# Refining a minibinder against B1L550

The target is the protein with UniProt accession B1L550, or possibly one domain of it.

Target sequence: MRLPEELLERARDIHSEAPSHRIKLDRVGSFGLKVPVEFKGFLLLAEADVWVSLPEGRRGVDLSRQVEAIYELSNPPKDPFSLCREAAISLLEKLNYADSSGVSIRFDAPLQDGESLKYYGVEISSIASDEIINKIRVEILGMTACPCTAELIRAYKSSEIAATHTQRSLGILEVSTKAEHPDPDKLASIIERAMSSPLRTYTKRPDEGGLVIRSLSNARLAEDVVREMIHLFLEEFGHLPEDTHILAAVRSMESVHMHDIYAERSFSLDEIRKEISSH

Starting minibinder, 98 residues: SEEELERLADEFRELAERLGYDEIEVTREGNRFTVEAERNGVRIRITVTRDGEEIRVTVEIEKDGRRIRFLYVFTSPEKLEKILKEIERIIELFLEEE

Predicted structure:
Amino acid sequence: MRLPEELLERARDIHSEAPSHRIKLDRVGSFGLKVPVEFKGFLLLAEADVWVSLPEGRRGVDLSRQVEAIYELSNPPKDPFSLCREAAISLLEKLNYADSSGVSIRFDAPLQDGESLKYYGVEISSIASDEIINKIRVEILGMTACPCTAELIRAYKSSEIAATHTQRSLGILEVSTKAEHPDPDKLASIIERAMSSPLRTYTKRPDEGGLVIRSLSNARLAEDVVREMIHLFLEEFGHLPEDTHILAAVRSMESVHMHDIYAERSFSLDEIRKEISSH
Amino acid sequence: SEEELERLADEFRELAERLGYDEIEVTREGNRFTVEAERNGVRIRITVTRDGEEIRVTVEIEKDGRRIRFLYVFTSPEKLEKILKEIERIIELFLEEE
């Protein structure tokens, strides 16, 4: 049933009224929207959240305009990074009572893996006010090999046995910057290169053996995986604004333990440069 | 490098022209140029700095007392076309009338 549009002229505009309790709200929005995106020639289904701030003098947000703003920009499907930044700015322009707006977009990014594909997790956001802050989080699995067990086994039978436990590890890079979002493939590459070996969608026995040998040759502590991620990040993205904030982390699902190991460092580019230059 | 800065200035001037700005002021200071224009109450200021192979683009848009500022930092010339298209679309959002 559709009501007559003439009623819009007679009805109160509830949203524009002052609320009974004049309290500002930081995020009022629509969460879990399904949006199509185009990434590297793939059409992907992404999940998006959109929101704006609400001043203490305004009762409500026009939620249909929020949803309309991102859907208009998502048709036809386009690059999720451009969509994220454009939608955040569009929300702020269209909902002129808001002091800030935000958009987040989540999807699994395809990555070529021989003749097959593998996927890694991407979440991006853009928060607009007087400036725009862009954030990207990349998560990808790799293989790690324990250097402590490798050294112990080497000492036991000098040069006769090359062995250690290997396991899956989840690498994380999160970047918050005033510049546009960094390339997620470069972030994923940094994580994989920091680990002992990449994981494959599938392997045949000769290739599987090669991956294990590579991981033994690159045995690394979880702590050193994080340090290597930071080193590689600075080489690739050291040009970003000085107040860019990074989190580098690894969660290792240790094959010989009942629990996981976790290592993390967060820093700004300004902070890490001072730390490195003092040594 | 000076030739490349001139090409960049032309690209951003043309962007403003495509958006219908007709009073476009371009000023240059060394490795930096600024494109300023106003149309229908929408004022833009695009500042581009080239330092070696690094290009920084700051865009400021002002309409009805609201001002937003955003930044691009890149080294790859292939990104320029994409960035120009995005900036153009964002300014279009402000130029649209209800």

The site combines a helical face of the target, including S82, E86, I89 and E93, with the segment around I132 and loops around E180 and H239. The binder's second helix lies against the helical face, while its fifth strand makes backbone hydrogen bonds to target D130, I132 and E180.

All structures and outcomes here are computed, so verdicts reflect predicted interface scores rather than measured affinities. Each step mutates the incumbent, the best design so far, and is compared with it. Mutations always refer to the binder.

## 1. E92R

What does reversing a charge in the second helix with E92R do?

It is predicted to boost binding, and E92R is carried forward. Neither the glutamate nor the arginine makes a lasting contact with the target. Removing negative charge near an acidic target helix may help at a distance, but no direct interaction explains the gain.

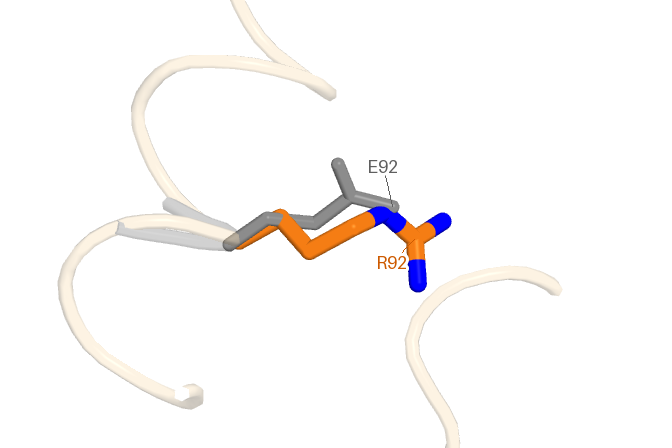
E92R, with the old side chain gray and the new one orange; target residues, blue in close-ups, are too distant to appear. Dashes in these pictures mark polar contacts in a single prediction; only those that persist from model to model count as bonds in the text.

## 2. T27V and T34I

How does the binder fare with T27V in its first strand and T34I in its second?

The modelled interaction gets much weaker, so the incumbent stays. Neither threonine steadily touches the target, and the contacts of their replacements are unknown. Both mutations keep a branched side chain while removing a hydroxyl, which might affect the binder's own sheet, but the cause is unresolved.

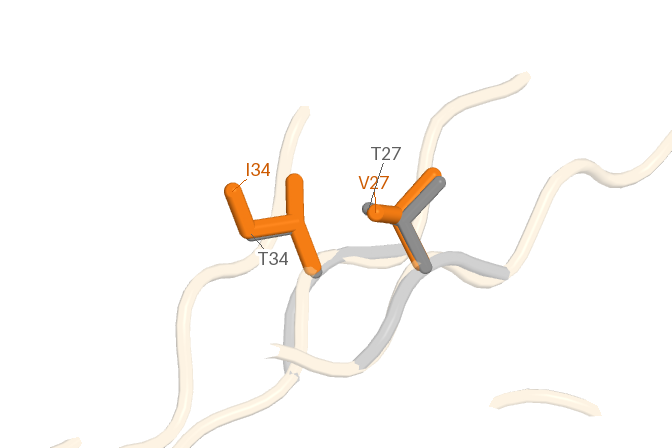
T27V and T34I, with the old binder laid onto the new pose and no target residue near enough to draw.

## 3. F94W

What happens when F94W enlarges an aromatic ring in the second helix?

The variant is expected to be a weaker binder and is set aside. Tryptophan rests against target I89 and E93, as phenylalanine does. Nearby, binder R66 gains packing against target N96, but binder I68 loses target I132 and binder L93 loses target S90. The larger ring may keep its own partners at the expense of its neighbours' fit.

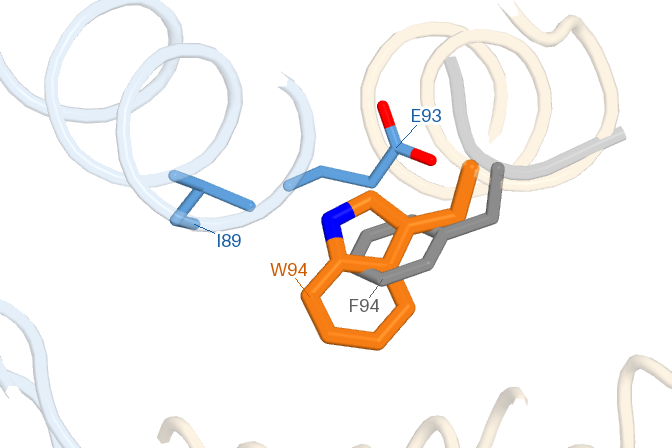
F94W beside target I89 and E93.

## 4. F74I, L93M and E98R

What comes of combining F74I in the fifth strand, L93M in the second helix and E98R at the chain's end?

The combination is predicted to be highly damaging and is dropped. In the incumbent, F74 grazes target E180, L93 meets target S90, and E98 has no stable partner. The variant cannot be placed reliably on the target, so its contacts offer no explanation, and no single mutation can take the blame.

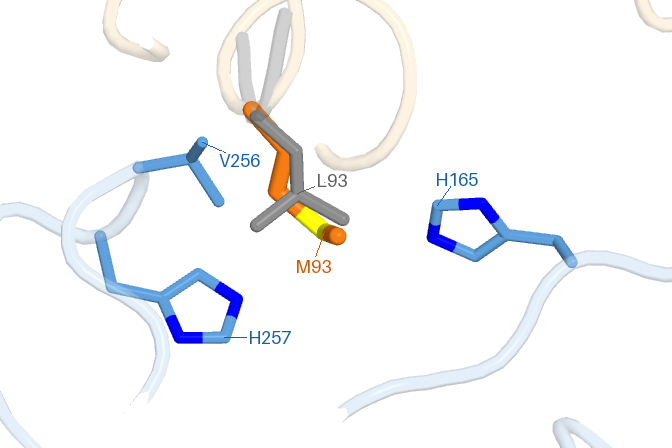
L93M with target H165, V256 and H257, the old binder laid onto the new pose.

## 5. L95F

Does L95F, in the second helix, make a difference?

It is predicted to diminish binding, and leucine stays. Neither side chain holds a contact with the target, yet binder I68 shifts from target I89 to L92, and binder E86 stops packing against target E86. The effect appears indirect, perhaps because the ring alters how the binder's helix sits on its sheet.

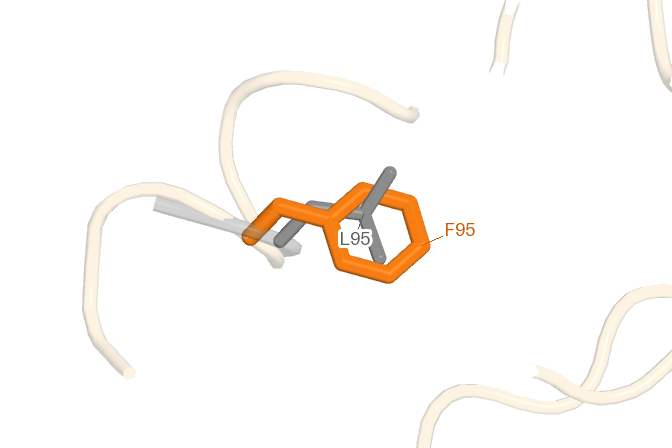
L95F, with no target residue close enough to show.

## 6. L71M, L93M and E98R

What if L93M and E98R are joined by L71M in the fifth strand?

This design is slightly superior by the score and becomes the incumbent. Binder M71 keeps leucine's contact with target K178 and its backbone hydrogen bond to E180, but loses A179. Binder M93 reaches target L73 and E86 as well as S90, while R98 finds no regular partner. Methionine's long, flexible chain plausibly suits the helical face, though the gain belongs to the mutations as a group.

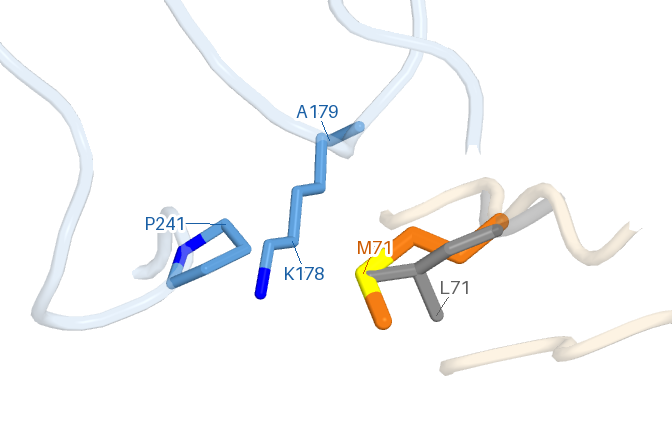
L71M with target K178, A179 and P241.

## 7. V35I and D51N

How do V35I in the second strand and D51N in the third affect the design?

They are predicted to diminish binding sharply, and neither is kept. The original residues have no persistent target contacts, and the variant's placement is too uncertain to interpret. An added methylene or a lost charge could disturb the binder's fold, but that is conjecture.

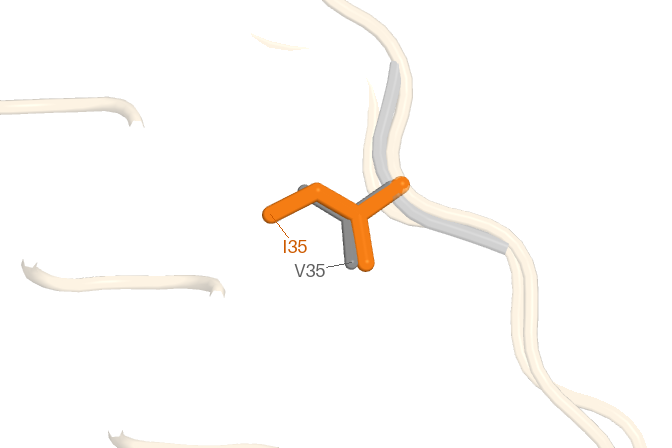
V35I, with the old binder overlaid on the new pose and no target residue within drawing range.

## 8. T49E and F74I

What is the effect of pairing T49E in the third strand with F74I?

The pair is predicted to be tolerated, with about the same score, so the incumbent stands. Position 49 stays out of the interface, and position 74 gives up its faint touch on target E180. Elsewhere, binder E54 meets target H239, binder K79 meets target E180, and binder R98 hydrogen-bonds to the backbone of target E93. Binder V73 loses target A179. F74I therefore need not be harmful, despite its part in step 4.

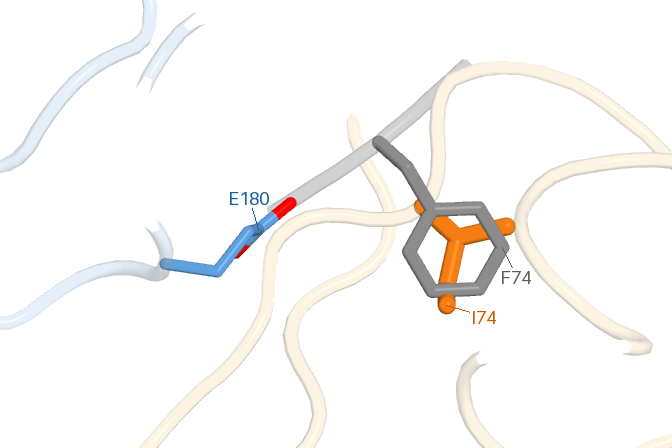
F74I near target E180.

## 9. V73L

What follows when V73L lengthens a side chain in the fifth strand?

The result is expected to be a far weaker binder, so valine remains. V73 nestles against target A179 and H239 and makes a backbone hydrogen bond to E180, whereas the leucine variant has no dependable pose. Valine favors strand geometry, and its compact shape may fit between these loops where leucine cannot.

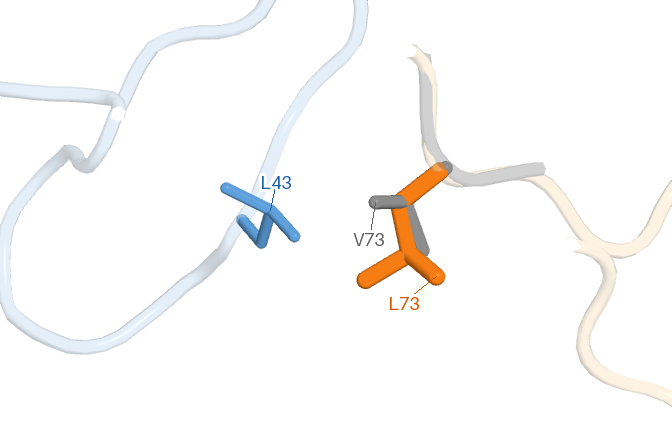
V73L with target L43, the old binder superimposed on the new pose.

## 10. R50V and F74I

How does F74I do alongside R50V in the third strand?

The modelled interaction gets slightly stronger, and both mutations enter the incumbent. Position 50 has no consistent target contact before or after, and the light touch of position 74 on target E180 again disappears. Binder T75 now meets target H239, while binder M71 loses its backbone hydrogen bond to target E180. A small adjustment of the sheet may be responsible, but neither mutation is tested alone.

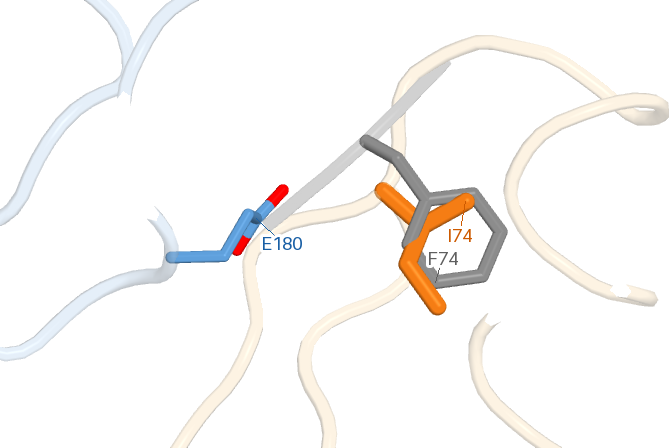
F74I and target E180.

## 11. T49E and E60T

What results from T49E together with E60T in the fourth strand?

Predicted binding is essentially unchanged, and the pair is not adopted. Neither position engages the target in either form, and net charge is preserved. Binder R67 and R69 gain salt bridges to target D130 and E131 respectively, while binder I68 trades target I89 for L92. Extra salt bridges do not necessarily improve a prediction.

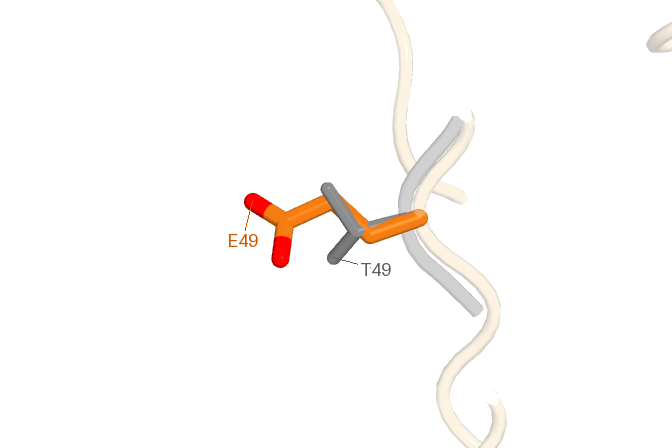
T49E, with no target residue near enough to appear.

## 12. I83Y

What does a tyrosine in the second helix, I83Y, bring?

The variant is about level by the score, so I83 stays. Tyrosine packs against target E180, which isoleucine only brushes. Binder M71 regains target A179 and the backbone bond to E180, and binder R98 bonds to the backbone of target E93. However, binder V73, T75 and R89 lose packing against target A179, H239 and E86 respectively, so gains and losses may cancel.

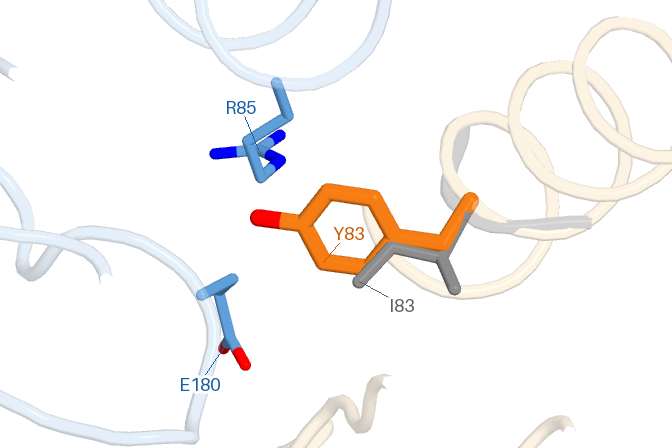
I83Y with target R85 and E180.

## 13. N31D and E53K

Do the loop mutations N31D and E53K change anything?

The modelled interaction stays about as strong, and the incumbent is retained. Neither position has a settled target partner before or after. Binder R69 gains a salt bridge to target E131, and binder R98 packs against and hydrogen-bonds to target E93. Meanwhile, binder V73 and T75 let go of target A179 and H239, suggesting another even trade.

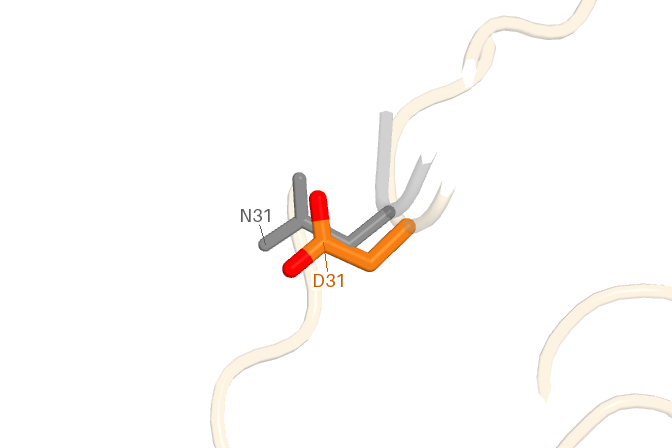
N31D, with no target residue in drawing range.

## 14. S76D and I83Y

What happens when the loop mutation S76D accompanies I83Y?

The variant is expected to bind about as well, and is not carried forward. Y83 again leans on target E180, while position 76 forms no lasting contact as serine or aspartate. Binder R98 gains a salt bridge to target E93 and packing against N96. Binder R56 loses its hydrogen bond to the backbone of target H239, and binder R89 its packing on target E86. As in step 12, fuller contact from position 83 comes with no net benefit.

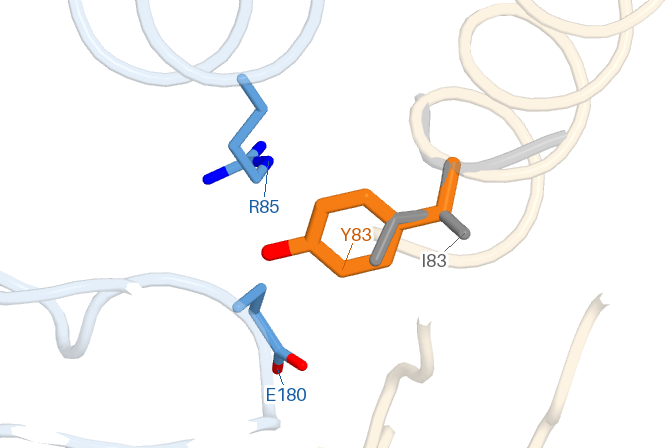
I83Y alongside target R85 and E180.

## The resulting design

The best design overall comes from step 10. It carries R50V, L71M, F74I, E92R, L93M and E98R, is far superior to the start by the score, and has a confidently predicted interface.

Final sequence: SEEELERLADEFRELAERLGYDEIEVTREGNRFTVEAERNGVRIRITVTVDGEEIRVTVEIEKDGRRIRFMYVITSPEKLEKILKEIERIIRMFLEER

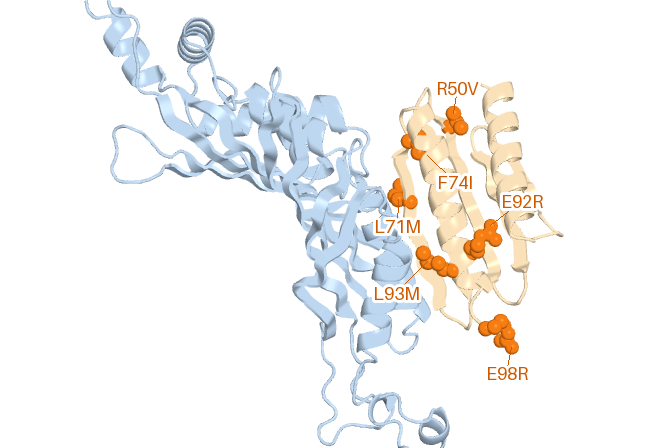
The final complex, with the target pale blue, the binder pale orange and side chains that differ from the start as orange spheres.

## What does this target want from a binder?

The predictions favor a strand and helix that together cover target I89 with hydrophobic side chains: binder I68, F70, I90 and F94. Phenylalanine is preferred to tryptophan at position 94. Flexible methionines at positions 93 and 71 reach target L73 and P241 respectively, though their individual value is untested. At the target's A179 and H239, the models favor compact valine at binder position 73, with the neighbouring aromatic Y72 lying against target E180.

Polar contacts, from positions never mutated here, surround this patch. Binder R69 pairs its backbone with target D130 and I132, and binder R56 and R66 hydrogen-bond to the target backbone. Binder K63, E86 and R89 supply opposite charges for target E93, R85 and E86 respectively.

The predictions argue against V73L, F94W and L95F, all of which add bulk, and against the sheet pairs T27V with T34I and V35I with D51N. They also favor arginine over glutamate at binder position 92, so residues without direct target contacts deserve care too.